The target is N-terminal methionine N(alpha)-acetyltransferase NatE, from Agaricomycetes.

Target sequence: MSSNATKVPPRVSFASITPNNIGTVRKLNSVLFPIKYSEKFYQGLLLPEVEDFCKLVYYNDIPVGTICCRLENKDNQMHLYLMTMGVLAPYRSRSLGSQSLELVINAAEGRSKPKINKIYLHVQVSNDGAKSFYERHGFKEVGCTPVITVIRYPATAERATHTRG

Starting minibinder sequence: NEEEKEMKKIIEKLKEAIKELAKEGAGLEKISEKIEILVLEKFGGKMTSKQAKILSENLDKELKKYIKDEDEIEDFLIDLLGNQEQ

Computed backbone of the complex, before any changes:
Amino acid sequence: MSSNATKVPPRVSFASITPNNIGTVRKLNSVLFPIKYSEKFYQGLLLPEVEDFCKLVYYNDIPVGTICCRLENKDNQMHLYLMTMGVLAPYRSRSLGSQSLELVINAAEGRSKPKINKIYLHVQVSNDGAKSFYERHGFKEVGCTPVITVIRYPATAERATHTRG
Amino acid sequence: NEEEKEMKKIIEKLKEAIKELAKEGAGLEKISEKIEILVLEKFGGKMTSKQAKILSENLDKELKKYIKDEDEIEDFLIDLLGNQEQ
């Protein structure tokens, strides 16, 4: 046993949601969020067109979080709606939320066919922490209701980091 | 106890508001606005996971009595409660 042990940085990875791992997504969502999501919700996560936006989050090979989005075609524009994104409490404050959000942003900016015209979600007006978090990632508050919308408009340039399937 | 009494109280208030608006012909858009106001007034945007789960289950059941589009109901509940743990 070495007395000069060097800390190894944690390994963070994101896995596409598949029929084989969706049971883990259901289990994590049942802990993370208060809603019992429908079968339609989970079948939507398996759609090929959302593979880049729906992920299982791993921290040192432990599944600790989920990212669930959907695509919406409104007025001939494609919107990406961030339905849920969460990390188990013991694993928070380790930049996993930021890494998850940047993954979604980069994937949306890399999508060219069709282009993603905006990424959005709803945040409760009293949740200053969430507002600050999304603002740091280029989202802007829109509207003034008990629930606000925060929106990010992806850059128009296509990213070369994605292979079209 | 007192927390259970408070939850029952807000749930009954929500059920009555939903019923009144539905009888007036209101759709989910108007009903959801009222629910959001009442939930914000009661909880200030801070709920425990247990409170949120109880609220979600009761709202789903009550809204289904008046709103046929269950996808709309789920979308509303996601917007209202889905990001509570963020």
């Amino acid at each position: 046993m070495s007395s000069n042990a060097t800390k190894v940085p944690p390994r963070v990875s994101f896995a596409s949601i598949t029929p084989n791992n969706i049971g883990t997504v259901r289990k994590l969502n049942s802990v993370l969020f208060p809603i019992k999501y429908s079968e339609k919700f989970y079948q939507g996560l398996l759609l090929p067109e959302v593979e880049d936006f729906c992920k299982l989050v791993y921290y040192n090979d432990i599944p600790v979080g989920t990212i669930c989005c959907r695509l919406e075609n409104k007025d001939n524009q494609m919107h990406l709606y961030l339905m849920t994104m969460g990390v188990l409490a013991p694993y928070r404050s380790r930049s996993l939320g930021s890494q998850s959000l940047e993954l979604v942003i980069n994937a949306a900016e890399g999508r060219s066919k069709p282009k993603i015209n905006k990424i959005y979600l709803h945040v409760q007006v009293s949740n200053d922490g969430a507002k600050s978090f999304y603002e740091r990632h280029g989202f802007k508050e829109v509207g003034c209701t008990p629930v606000i919308t925060v929106i990010r408009y992806p850059a128009t340039a296509e990213r070369a980091t994605h292979t079209r399937g | 106890n007192e927390e259970e009494k408070e939850m029952k109280k807000i749930i009954e208030k929500l059920k009555e508001a939903i019923k009144e608006l539905a009888k007036e012909g209101a759709g989910l858009e108007k009903i959801s606005e009222k629910i959001e106001i009442l939930v914000l007034e009661k909880f200030g945007g801070k709920m425990t996971s247990k409170q949120a789960k109880i609220l979600s289950e009761n709202l789903d059941k009550e809204l289904k009595k008046y709103i046929k589009d269950e996808d709309e109901i789920e979308d509303f509940l996601i917007d209202l409660l889905g990001n509570q743990e963020q």

No experiment stands behind the structures or binding outcomes here; all are computed predictions.

## Round 1: Leu77 and Ile78

Will changing Leu77 to Phe and Ile78 to Val let the binder engage the target more strongly?

No, less strongly, the prediction says. In the binder's fourth helix, Ile78 rests against target Ile35, Tyr37 and Phe41, while Leu77 only grazes Ile35. The variant cannot be placed reliably, so its contacts are unknown and neither change can be blamed alone. The starting design remains the parent sequence.

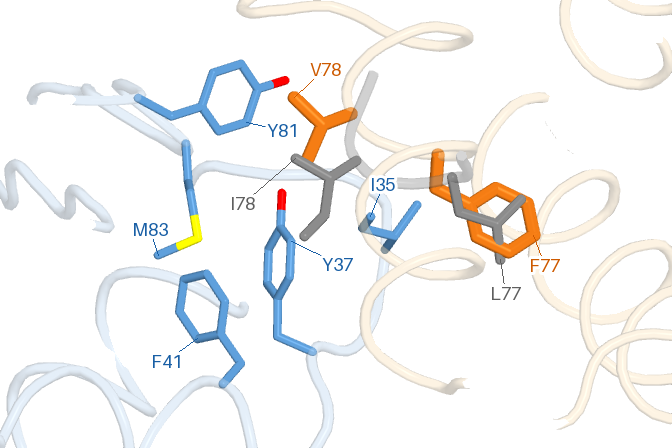
Ile78 to Val and Leu77 to Phe, with old side chains gray, new ones orange, and target Ile35, Tyr37 and Phe41 among the residues in blue. The close-ups each come from a single predicted structure, whose polar contacts are dashed; the text goes by what most predictions agree on, which may be fewer bonds.

## Round 2: Ile78

Would Ile78 to Tyr likely compromise the binder's hold on the target?

Yes, it likely would. Again no dependable bound arrangement emerges. Tyrosine's rigid ring and polar hydroxyl may fit poorly where isoleucine meets target Ile35, Tyr37 and Phe41. The change is dropped.

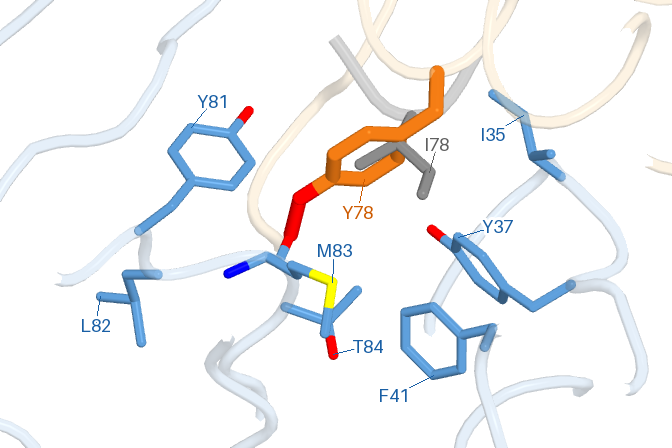
Ile78 to Tyr near target Ile35, Tyr37, Phe41 and Tyr81.

## Round 3: Lys53 and Ile78

Does binding get worse or better with Lys53 to Arg and Ile78 to Met?

Better, most likely. In the third helix, Lys53 only brushes target Ser30 and Pro34, whereas arginine hydrogen-bonds to the Ser30 backbone and lies against Pro34. Met78 keeps target Ile35 and Tyr37 but loses Phe41. Binder Gln84 gains target Leu121 and Tyr134, though some packing elsewhere is lost. Arginine's reach or methionine's flexibility could be responsible, and both changes enter the parent sequence.

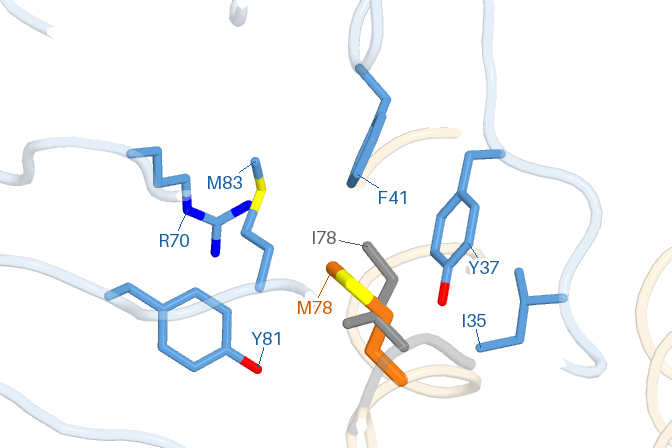
Ile78 to Met near target Ile35, Tyr37, Phe41 and Met83.

## Round 4: Glu36

Will Glu36 to Ile let the binder engage the target more strongly?

No, about as strongly in the model. Either side chain at this second-helix position leans on target Pro146, suggesting that the contact needs no charge. Contacts shift at the binder's tail without net benefit, and Glu36 stays.

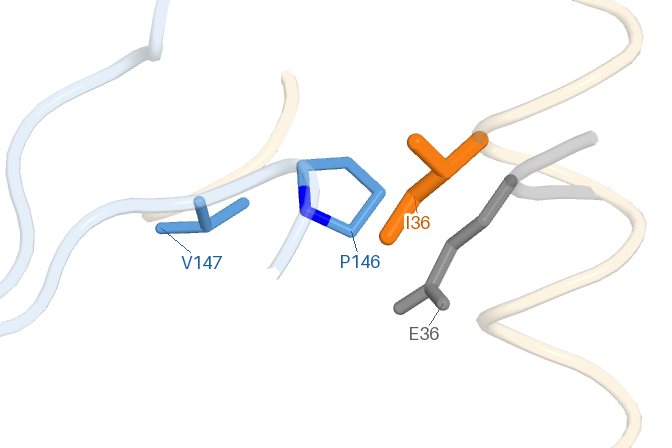
Glu36 to Ile beside target Pro146 and Val147.

## Round 5: Gly45 and Glu85

Would Gly45 to Tyr together with Glu85 to Thr compromise the binder's hold?

Yes, probably. Loop residue 45 keeps its backbone hydrogen bond to target Ser126 and adds contact with Val125. In the tail, Thr85 trades glutamate's salt bridge with target Arg92 for contact with Ala130 and a hydrogen bond to Tyr134. Losing the charge pair is a plausible cost, but the changes are not separated. Neither is kept.

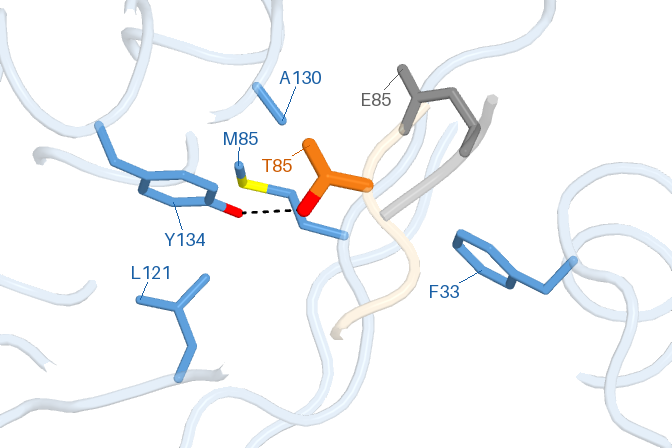
Glu85 to Thr near target Ala130 and Tyr134, with the old binder overlaid on the new pose.

## Round 6: Ser49

Can you tell whether binding gets worse or better with Ser49 to Phe?

Far better, most likely. Serine in the third helix has no lasting contact, while phenylalanine settles against target Leu32, Phe33 and Pro34. Covering this hydrophobic patch with a large ring probably explains the gain. Binder Arg53 also adds a hydrogen bond to the target's Phe33 backbone. Phe49 joins the parent sequence.

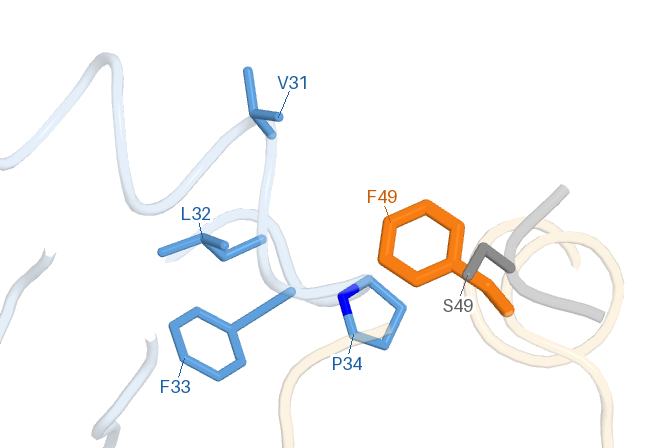
Ser49 to Phe beside target Val31, Leu32, Phe33 and Pro34.

## Round 7: Asp71

Will Asp71 to Trp make the binder engage more strongly?

No, weaker binding is predicted. Asp71, in the fourth helix, forms a salt bridge with target Lys40. Tryptophan gives that up and spreads across target Lys40, Phe41 and Arg70. It touches more, but its bulky ring may suit these charged surroundings poorly. Asp71 stays.

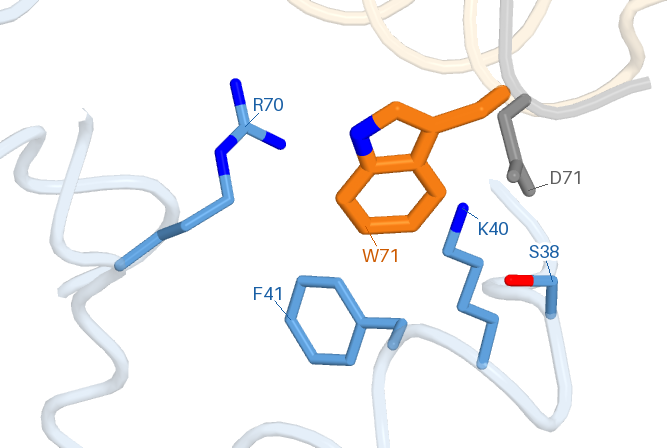
Asp71 to Trp among target Ser38, Lys40, Phe41 and Arg70.

## Round 8: Met47 and Asp71

Would Met47 to His plus Asp71 to Glu loosen the binder's hold?

Yes, and probably by a lot. Glutamate preserves the salt bridge with target Lys40. In the binder's loop, Met47 skims target Gln124 and Ser126, and histidine skims only Gln124. These small differences do not explain so large a loss. Both changes are discarded.

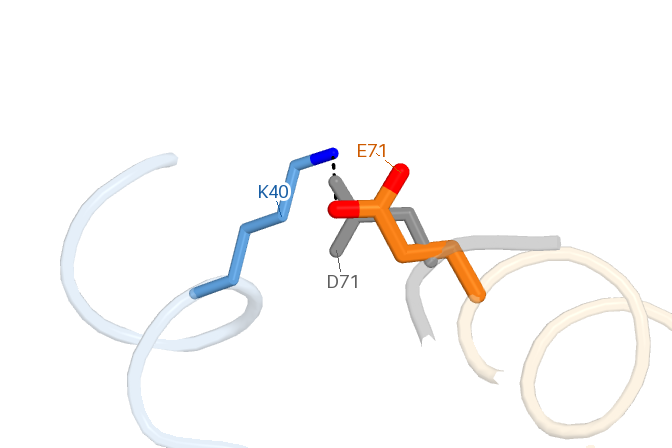
Asp71 to Glu beside target Lys40.

## Round 9: Gly82

Is binding worse or better with Gly82 to Met?

Worse, most likely. Gly82, just past the fourth helix, hardly meets the target. Methionine reaches target Phe33, Ile35 and Thr84, but the binder shifts, gaining some backbone hydrogen bonds and losing others, including those to target Ser126 and Val87. The original arrangement may lack room for this side chain. Glycine is retained.

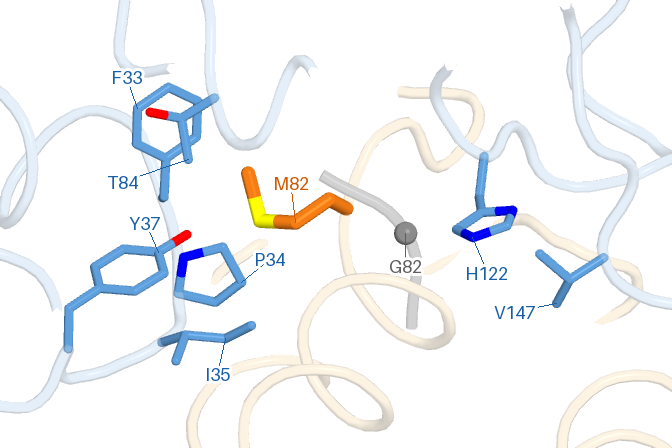
Gly82 to Met near target Phe33, Ile35 and Thr84.

## Round 10: Ser56

Will Ser56 to Arg let the binder engage the target more strongly?

No, far less strongly, according to the prediction. The small serine in the third helix sits against target Ile35, and the arginine variant has no trustworthy placement. A long, charged side chain probably crowds this nonpolar neighbour. Ser56 stays.

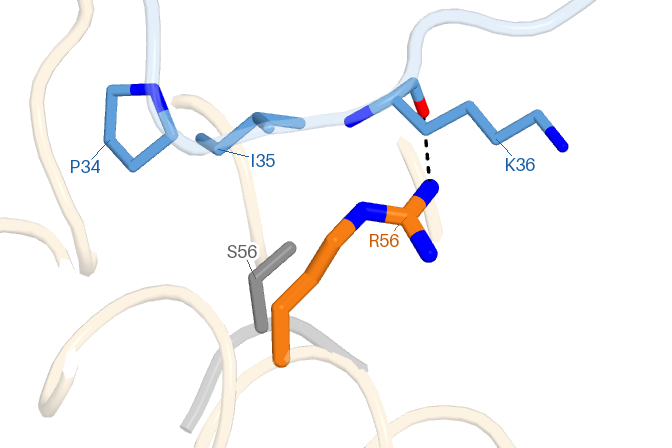
Ser56 to Arg near target Pro34, Ile35 and Lys36.

## Round 11: Leu81

Would Leu81 to Phe likely compromise the binder's hold?

Unlikely; the hold probably stays about the same. Both residues, at the end of the fourth helix, make a backbone hydrogen bond to target Gln124. The ring adds contact with target Ile35, while binder Glu85 loses its bond to the target's Val87 backbone. These effects may cancel, and leucine is kept.

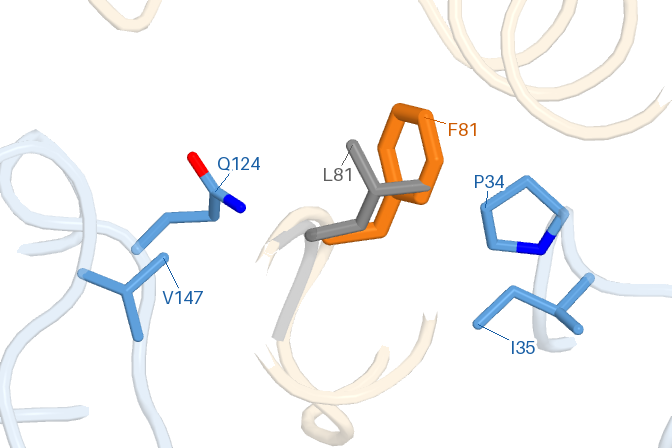
Leu81 to Phe near target Ile35 and Gln124.

## Round 12: Asp79

Does binding get worse or better with Asp79 to Arg?

Better, most likely. Aspartate in the fourth helix touches target His122 and hydrogen-bonds to it. Arginine keeps the contact without the bond, and binder Leu77 comes to rest on target Ile35. The helix may seat better, though the contacts do not clearly explain the gain. Arg79 enters the parent sequence.

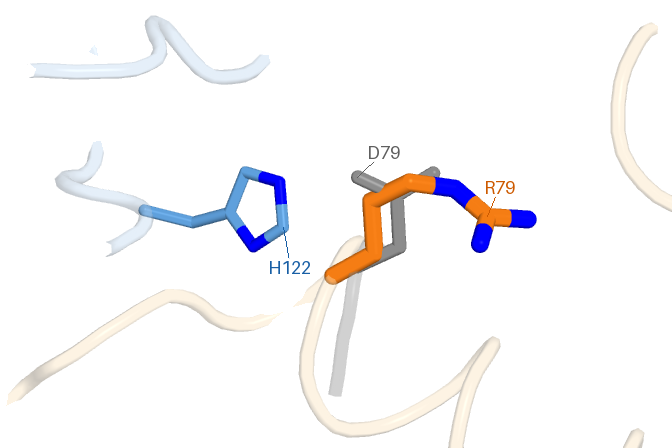
Asp79 to Arg beside target His122.

## Round 13: Gly45

Will Gly45 to Gln make the binder engage more strongly?

No, it is expected to bind about as strongly. The loop's backbone hydrogen bond to target Ser126 gives way to a glancing contact, while binder Arg79 picks up target Val147. That bond seems dispensable or compensated. The parent sequence keeps glycine.

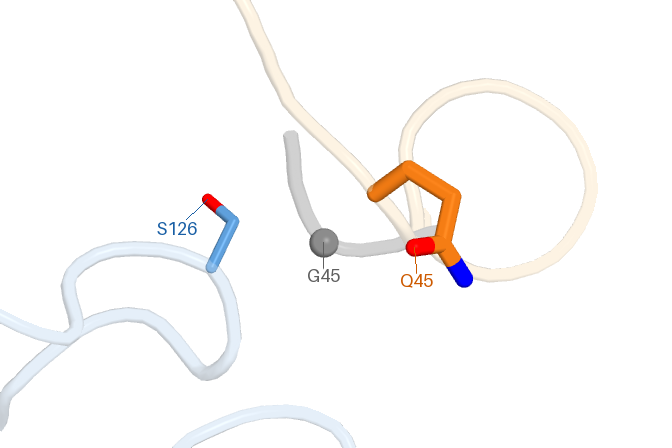
Gly45 to Gln near target Ser126, with the old binder overlaid on the new pose.

## Round 14: Asp75 and Gln86

Would Asp75 to Trp with Gln86 to Phe compromise the binder's hold?

Yes, it likely would. The terminal Gln86 touches target Phe133, and phenylalanine extends this to a broad patch including Met85, Val87 and Tyr134. In the fourth helix, Trp75 lies against target Arg70 but cannot form aspartate's salt bridge. That loss may outweigh the new packing, although neither change is tested alone. Both are dropped.

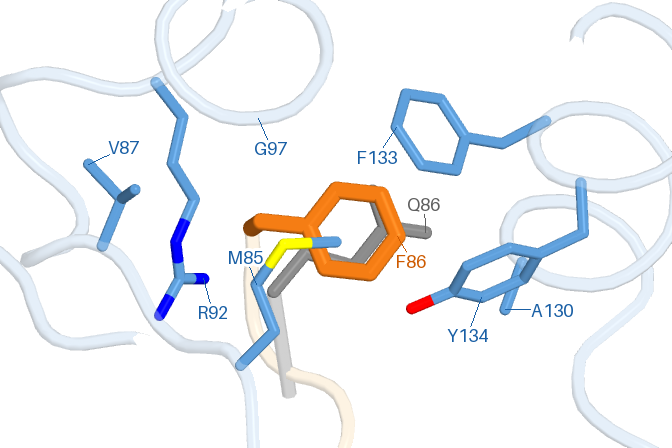
Gln86 to Phe among target Met85, Val87, Phe133 and Tyr134.

## Round 15: Asp71

Can you tell whether binding gets worse or better with Asp71 to Asn?

Most likely neither. Asparagine loses the salt bridge but still rests against target Lys40. Since tryptophan fares worse, as does the paired variant containing glutamate, compact size may matter more here than charge. The parent sequence is unchanged.

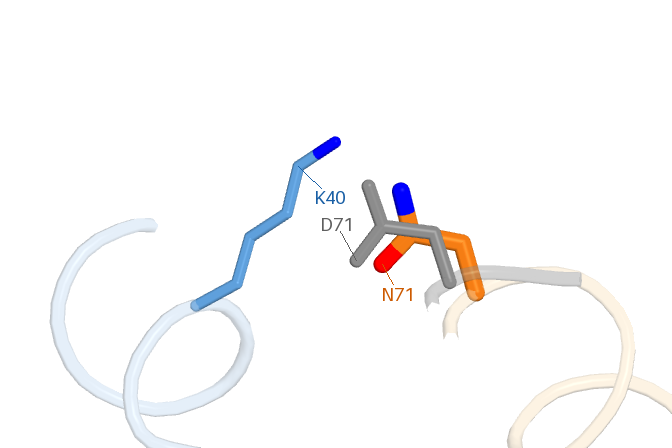
Asp71 to Asn beside target Lys40.

## What the target favors

The best design carries Ser49 to Phe, Lys53 to Arg, Ile78 to Met and Asp79 to Arg. It is predicted to bind far better than the start, with a confidently modelled interface.

Final sequence: NEEEKEMKKIIEKLKEAIKELAKEGAGLEKISEKIEILVLEKFGGKMTFKQARILSENLDKELKKYIKDEDEIEDFLMRLLGNQEQ

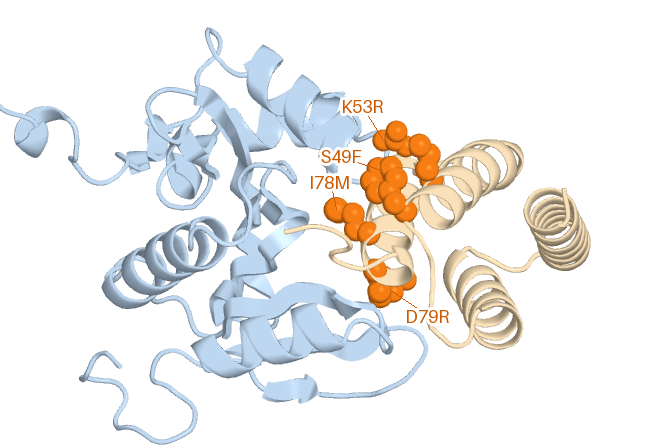
The whole final complex, with the target pale blue, the binder pale orange and side chains that differ from the start as orange spheres.

The predictions favor covering the target's largely hydrophobic stretch from Val31 to Tyr37. An aromatic ring at binder position 49 brings the clearest gain. Arginine at 53, which bonds to the target's backbone, is favored jointly with a flexible, nonpolar methionine at 78, which finally nestles against target Ile35, Tyr37, Tyr81 and Met83. At 79, facing target His122, arginine is preferred to aspartate.

Around this core, the predictions favor a small residue at binder position 56, glycine at 82 and a compact polar side chain at 71. Acidic residues at 75 and 85, paired with target Arg70 and Arg92, seem worth keeping, as does binder Met47, though that evidence comes only from combined changes. Positions 36, 45 and 81 tolerate the single changes tried without benefit. The predictions argue against arginine at 56, tryptophan at 71, tyrosine at 78 and methionine at 82: added bulk can weaken modelled binding even when it touches more of the target.